Interviewer: The target is pyridoxamine 5-phosphate oxidase from Microbacteriaceae: MNAAIRAASPDTSVLTGPDCWELLRGADLARLAVVTPDGADILPVNYVVDAETLVFRTAPGQKLRELTAEPRVALEVDGVMGSMRWSVVVRGVAHRLDRDDEIEASGVLALVPANPAPKHNFVRVEPGRVSGRRFPTQR

The starting design is a 66-residue minibinder: SSSLSPEERRRSFEIAVAVLEARAGFFAERPSLDLSGFSPEEKEEAARLARNLDGPVFERFLEALS

Predicted structure:
């Protein structure tokens, strides 16, 4: 990645919104924060970007029914580029995709194996706040 | 029971977001997260969530809290 870095400081720079979305499109693994009846949890999910939303598939056995009671979620995506590390956090509201045409249009089916297991659910995150940082790695 | 009130859900969410944001800060020279205002219960929840991320990052997270 060689997007323009706006910060004057070599320690950390703040990414623009477009830079954040470019980084998100180039990755496919996020850490998802959700709230369950027993408290918060953080889960790995694979995702695709559809316009300026994120769409992911739940793994078999993952129970995200709590989204109707607490739809606020956050996703963190990070990576390394040369001597720099970047991190993007998306806060948003999640809802389940129920319609086949919406699921197909999202591009999320690219995450489904060629011989898929039944009972997958697909979730769209509508972003409210997107923030990103880039910083040197020293460890 | 294991149900949370709406305020407890909001607070738990903010703790989880704080943990996610802190993860990135441990790769920088200056941590970006200040948990000094968290209650002991909230620090326990943050530690639980951080333990599920990365072991080495979690250990440095705890050092930053002390």
């Amino acid at each position: 990645m060689n997007a323009a870095i706006r910060a004057a400081s070599p320690d950390t720079s703040v990414l623009t919104g477009p830079d954040c979305w470019e980084l998100l499109r180039g990755a496919d693994l996020a850490r998802l924060a959700v709230v369950t009846p027993d408290g918060a949890d953080i889960l790995p999910v694979n995702y695709v970007v559809d316009a300026e939303t994120l769409v992911f598939r739940t793994a078999p056995g993952q129970k995200l029914r709590e989204l109707t009671a607490e739809p606020r979620v956050a996703l963190e995506v990070d990576g390394v580029m040369g001597s720099m590390r970047w991190s993007v956090v998306v806060r948003g509201v999640a809802h389940r995709l129920d319609r086949d045409d919406e699921i197909e249009a999202s591009g999320v089916l690219a995450l489904v194996p060629a011989n898929p297991a039944p009972k997958h659910n697909f979730v769209r995150v509508e972003p409210g706040r997107v923030s990103g940082r880039r910083f040197p790695t020293q460890r | 029971s294991s149900s949370l009130s709406p305020e407890e859900r909001r607070r738990s969410f903010e703790i989880a977001v704080a943990v996610l944001e802190a993860r990135a800060g441990f790769f920088a020279e200056r941590p970006s997260l200040d948990l000094s205002g968290f209650s002991p219960e909230e620090k326990e929840e943050a530690a639980r969530l951080a333990r599920n991320l990365d072991g080495p990052v979690f250990e440095r997270f705890l050092e930053a809290l002390s």

Where does it sit?

Designer: Its first helix lies across the target's strands, covering hydrophobic V35, I42 and A74 amid charged residues such as R31, R72, E76, D78 and R91. All structures and outcomes here are computed, and none is measured.

Interviewer: The first candidate changes the binder's R to E at position 10 and F to M at position 27. What happens?

Designer: R10 grazes target R72, while F27 rests on target R85 and F135. Predicted affinity rises, making this the reference, the design that further edits build on. E10 forms a salt bridge with R72, and M27 keeps the R85 contact. Charge pairing may help, though neither edit is tested alone.

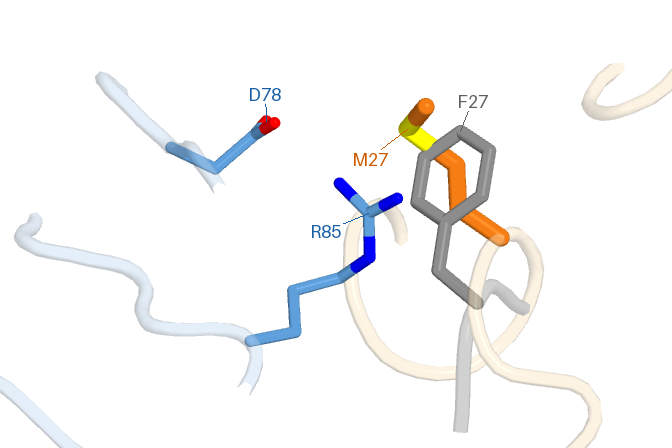
F to M at position 27 near target D78 and R85, with the old binder overlaid on the new pose, the old side chain gray, the new orange and target residues blue. Throughout, dashed lines are the polar contacts of just the one model drawn; the discussion ignores those that don't recur across predictions.

Interviewer: What about S to A at position 12 and E to T at position 14?

Designer: S12 hydrogen-bonds to the target's A40 backbone, and E14 pairs with target R91. Predicted affinity falls. The pose shifts, with A12 against target V35 and A40 and T14 lacking a steady partner. Either lost polar interaction could matter.

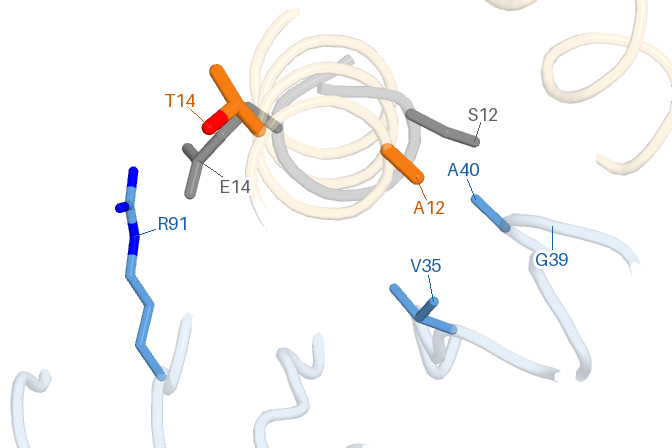
S to A at position 12 and E to T at position 14, with target V35, A40 and R91.

Interviewer: And S to Y at position 3 with V to E at position 17?

Designer: S3 brushes target P37 and D38, and V17 leans on target R91. This candidate is less likely to bind, by the model. Y3 adds little contact. Binder E17 and E21 pair with R91 while E14 lets go, so the new bridges may merely displace useful contacts.

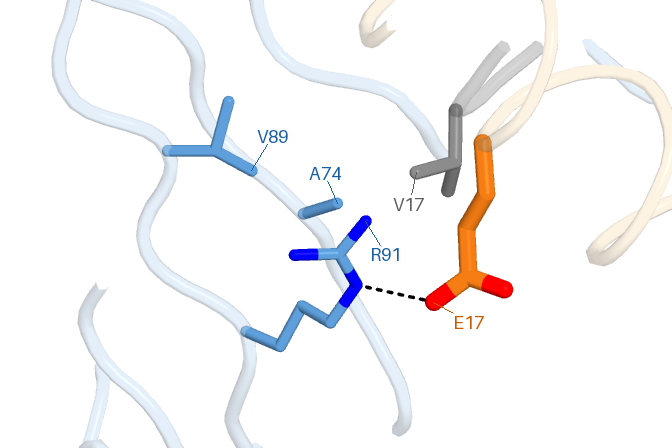
V to E at position 17, with target A74, V89 and R91.

Interviewer: Take L to R at position 4, R to W at position 9, A to L at position 16 and L to N at position 20.

Designer: L4 and R9 hold the target's loop around P37, while A16 and L20 meet target I42. Predicted affinity falls sharply. The binder cannot be placed reliably, so there are no contacts to explain why.

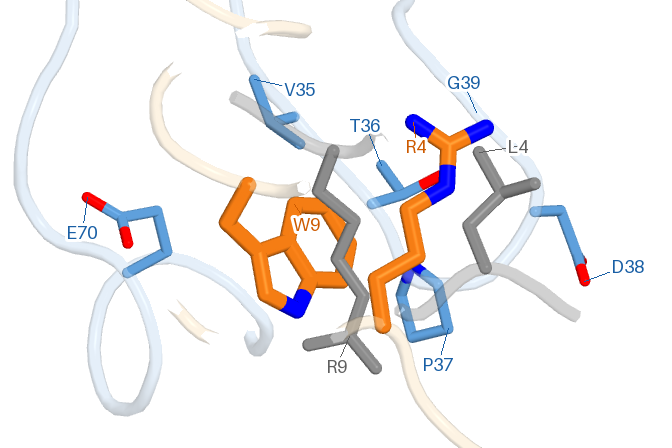
R to W at position 9 and L to R at position 4, with target V35, P37, D38 and E70.

Interviewer: How about E to R at position 8, M to F at position 27, G to P at position 55 and P to E at position 56?

Designer: Only M27 has a steady partner, target R85. Predicted affinity rises, and this becomes the reference. The restored F27 keeps R85, and its backbone hydrogen-bonds to target T137 and Q138. E56 pairs with target R139, and binder E29 gains a backbone bond to target P136. Together, the edits seem to secure the target's tail.

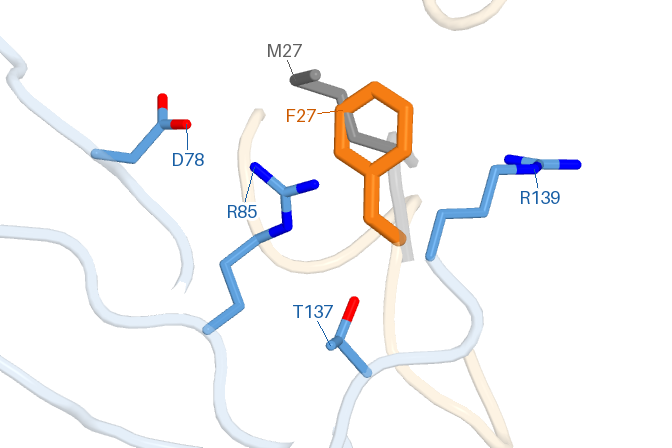
M to F at position 27, with target R85, T137 and R139.

Interviewer: What comes of F to L at position 13 and R to K at position 23?

Designer: F13 nestles among target A33, V35, R72, V73 and A74, and R23 bridges to target E76 and D78. By the model, binding is less likely. L13 misses A74 and K23 loses both bridges, and either loss could contribute.

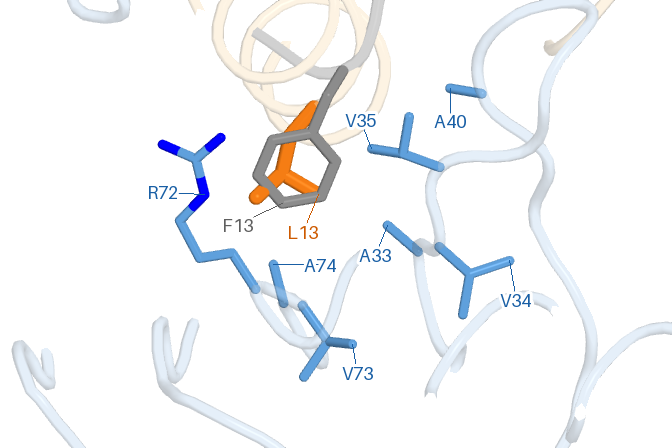
F to L at position 13, with target A33, V35, R72 and A74.

Interviewer: And R to L at position 9 with L to D at position 33?

Designer: R9 touches target V35 and P37 and pairs with E70; L33 touches target I5. Predicted affinity drops. L9 keeps only V35, and D33 disengages. Leucine cannot replace the salt bridge, and aspartate probably suits I5 poorly.

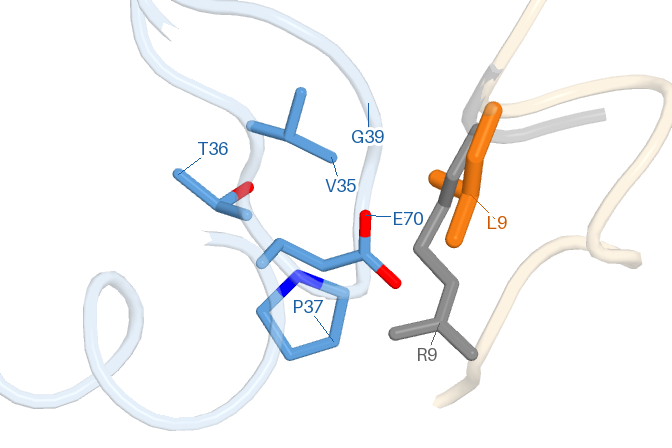
R to L at position 9, with target V35, P37 and E70.

Interviewer: Consider F to D at position 13 and E to N at position 29.

Designer: F13 covers the target's V35 patch, and E29 holds its tail from P136 to Q138. The fall in predicted affinity is large. The binder moves, D13 pairs with target R91, and N29 loses the tail. A salt bridge apparently cannot make up for so much packing.

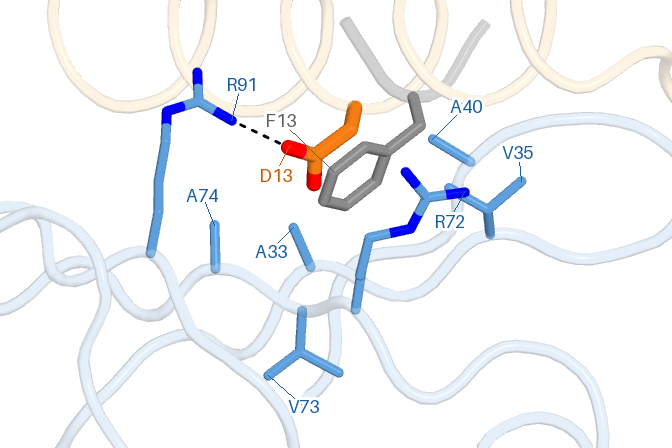
F to D at position 13, with target V35, A74 and R91.

Interviewer: What of F to T at position 13 with A to E at position 24?

Designer: F13 fills that same patch, and A24 touches target D78. The model makes this much less likely to bind. In an altered pose, E24 pairs with target R133, but T13 only skims V35 and R72, probably too small to cover them.

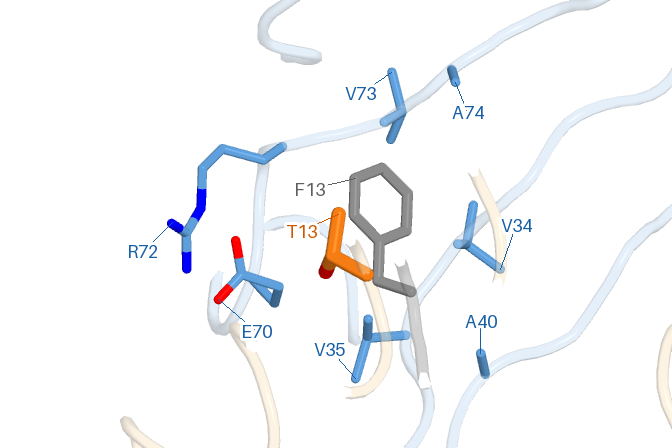
F to T at position 13, with target V35, R72 and A74.

Interviewer: And F to V at position 13 with R to H at position 23?

Designer: F13 spans the patch, and R23 pairs with target E76 and D78. Predicted affinity falls steeply. V13 reaches only V35, while H23 hydrogen-bonds to target R31 and D78 without salt bridges. Shorter reach may hurt at both positions.

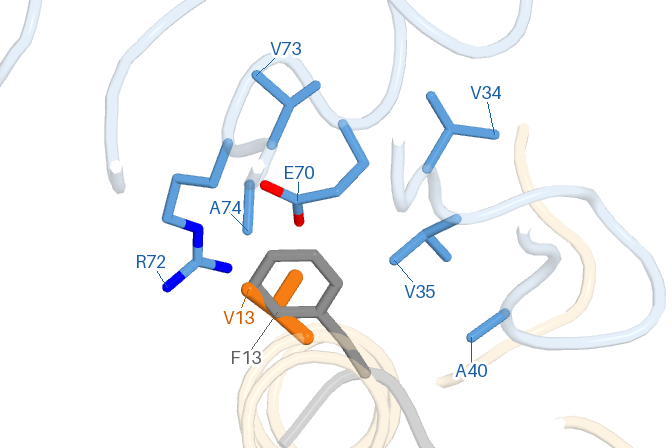
F to V at position 13, with target V35, R72 and A74.

Interviewer: Next come V to I at position 19, F to W at position 26, P to K at position 31 and L to I at position 33.

Designer: V19 touches target I42 and L33 target I5; the others lack steady partners. Predicted affinity declines. The pose changes, with I19 keeping I42, I33 losing I5, and W26 and K31 unengaged. Losing I5 may contribute, but the cause is unclear.

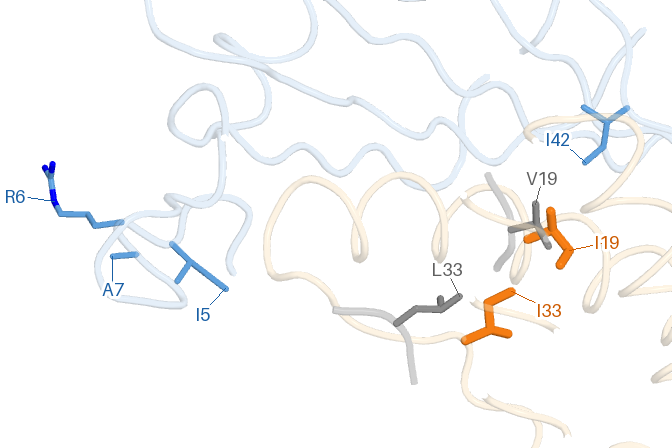
V to I at position 19 and L to I at position 33, with target I5 and I42.

Interviewer: What about R to N at position 9, A to D at position 22, F to N at position 27 and L to H at position 49?

Designer: On the target, R9 pairs with E70, A22 touches I5, F27 holds R85 and the tail, and L49 covers A40 to I42. Binding becomes far less likely, by the model. The binder shifts, N9 loses the bridge, D22 and N27 detach, and H49 misses A40. These losses plausibly add up.

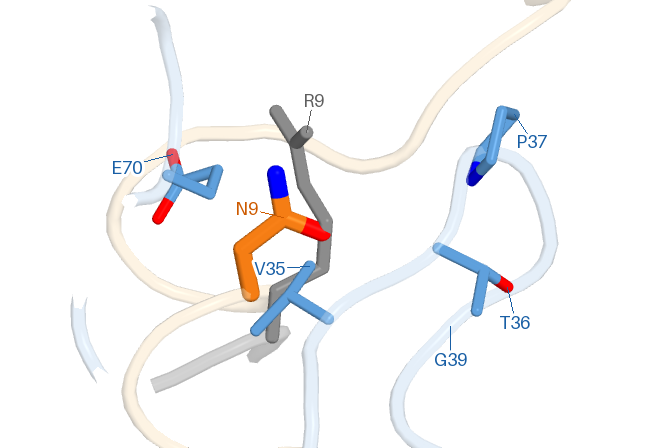
R to N at position 9, with target V35, P37 and E70.

Interviewer: And E to V at position 21 with R to K at position 23?

Designer: E21 touches target V89 and bonds through its backbone to target R133, while R23 bridges to the acidic pair. Predicted affinity is about unchanged, and the reference stays. V21 and K23 preserve those interactions, which probably explains the tolerance.

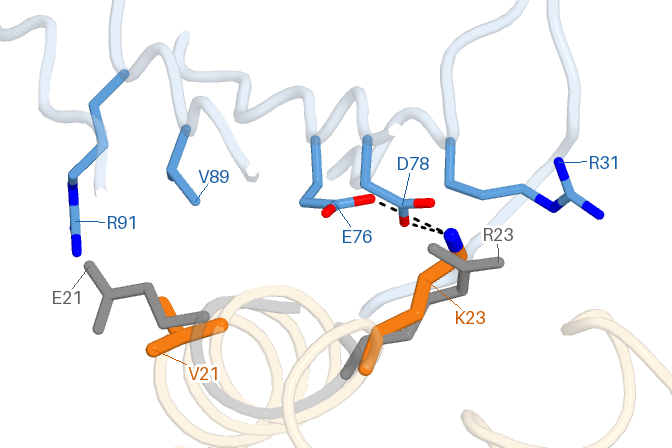
R to K at position 23 and E to V at position 21, with target E76, D78 and V89.

Interviewer: How do F to Y at position 27 and A to L at position 28 fare?

Designer: F27 engages target R85 and the tail, and A28 touches target F135. Predicted affinity plunges. Y27 and L28 keep R85 and F135, but the pose moves and backbone bonds to the tail disappear. This corner may lack room for extra bulk.

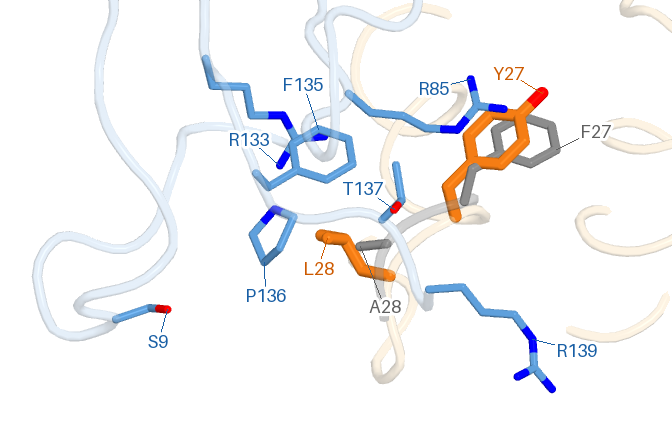
F to Y at position 27 and A to L at position 28, with target R85, F135 and T137.

Interviewer: Take F to K at position 13, E to D at position 21, R to K at position 23 and L to A at position 53.

Designer: On the target, F13 covers the V35 patch, E21 meets V89, R23 pairs with the acids, and L53 grazes R31 and I42. Modelled affinity falls. In a shifted pose, D21 pairs with target R91, K23 keeps its bridges, and A53's backbone bonds to R31. K13 covers less and puts positive charge beside target R72, a plausible cost.

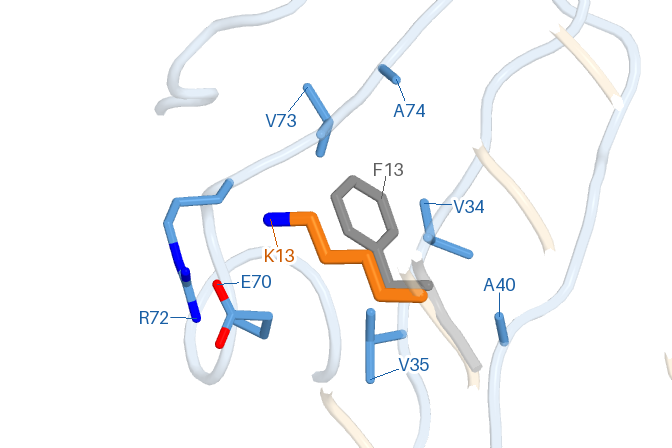
F to K at position 13, with target V35, R72 and A74.

Interviewer: What about S to Y at position 3, F to W at position 13, A to L at position 24 and E to W at position 29?

Designer: S3 skims the target's P37 loop, F13 fills its patch, A24 meets its D78, and E29 holds its tail. The model rates binding far less likely. The binder moves, with Y3 still peripheral and L24 on target S87. W13 keeps most of the patch while W29 loses the tail, so position 13 may not be the main cause.

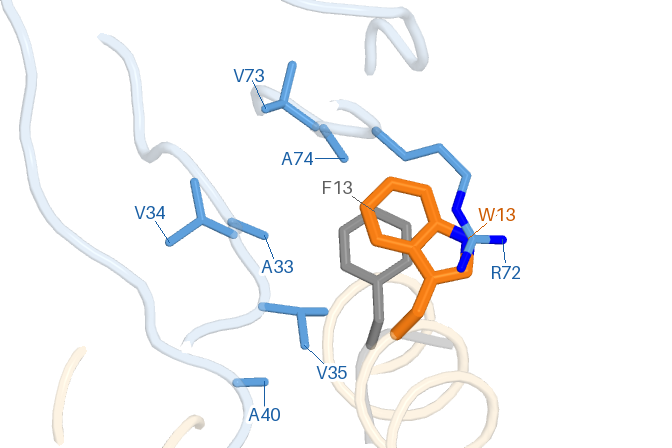
F to W at position 13, with target A33, V35, R72 and A74.

Interviewer: And S to I at position 12, A to E at position 28, E to D at position 56 and F to L at position 61?

Designer: S12 bonds to target A40, A28 touches target F135, and E56 pairs with target R139; F61 has no steady partner. Predicted affinity falls a long way. The pose shifts, and E28 gains a bridge to target R133, but I12 packs without serine's hydrogen bond and D56 loses R139. L61 stays unengaged. The losses seem to outweigh the gain.

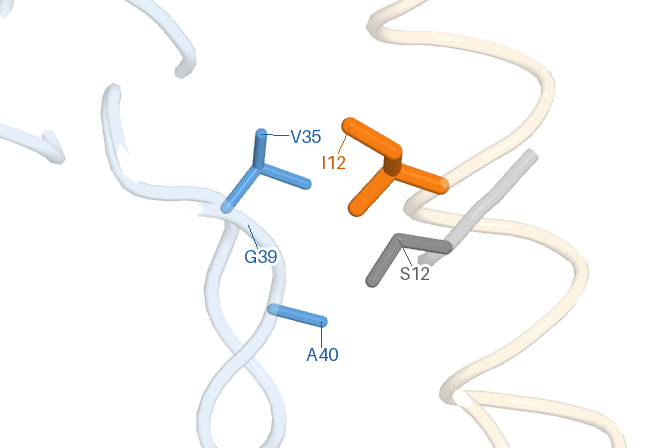
S to I at position 12, with target V35, G39 and A40.

Interviewer: What follows from E to F at position 29 and L to Y at position 35?

Designer: E29 lies along target P136 to Q138, while L35 makes no lasting contact. Predicted affinity goes down. Neither new ring engages, and binder F27 loses its tail bonds too, suggesting that position 29 helps set the local backbone shape.

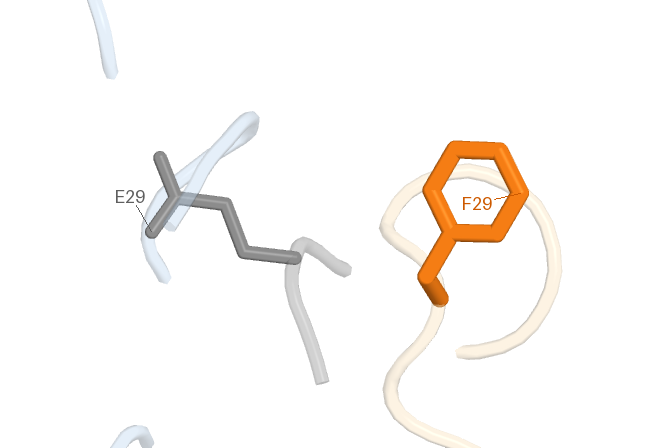
E to F at position 29, with the old binder overlaid on the new pose and no target residue near enough to draw.

Interviewer: Which design is best overall?

Designer: The fifth candidate, with a confident modelled interface and predicted affinity far above the start: SSSLSPERRERSFEIAVAVLEARAGFFAERPSLDLSGFSPEEKEEAARLARNLDPEVFERFLEALS

It carries E to R at position 8, R to E at position 10, G to P at position 55 and P to E at position 56, with F27 restored.

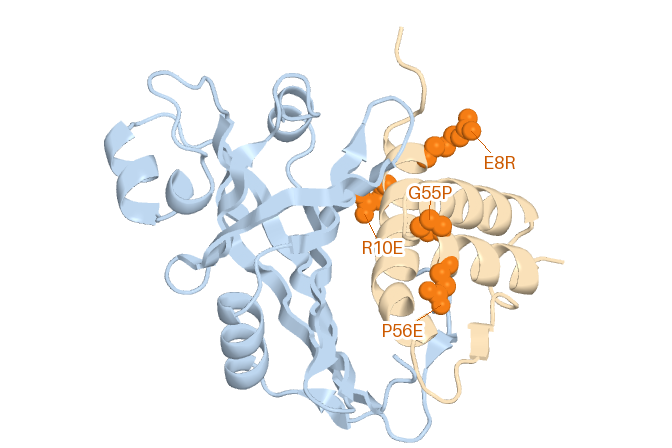
The final complex, with the target pale blue, the binder pale orange and side chains that differ from the start as orange spheres.

Interviewer: So what does this target want from a binder?

Designer: The edits come in groups, so each preference is an inference. The predictions favor phenylalanine at binder position 13 on the target's V35 patch, with hydrophobic A16, V19, L20 and L49 around target I42. They favor complementary charges: arginine at 9 for target E70, glutamate at 14 for target R91, glutamate at 56 for target R139, and arginine, or sometimes lysine, at 23 for target E76 and D78.

They also favor holding the target's loops by their backbones, through binder L4 and S12 on one side and F27 and E29 at the tail. They disfavor small or charged replacements at 13, added bulk at 12 or from 27 to 29, and new salt bridges that come at the expense of existing packing.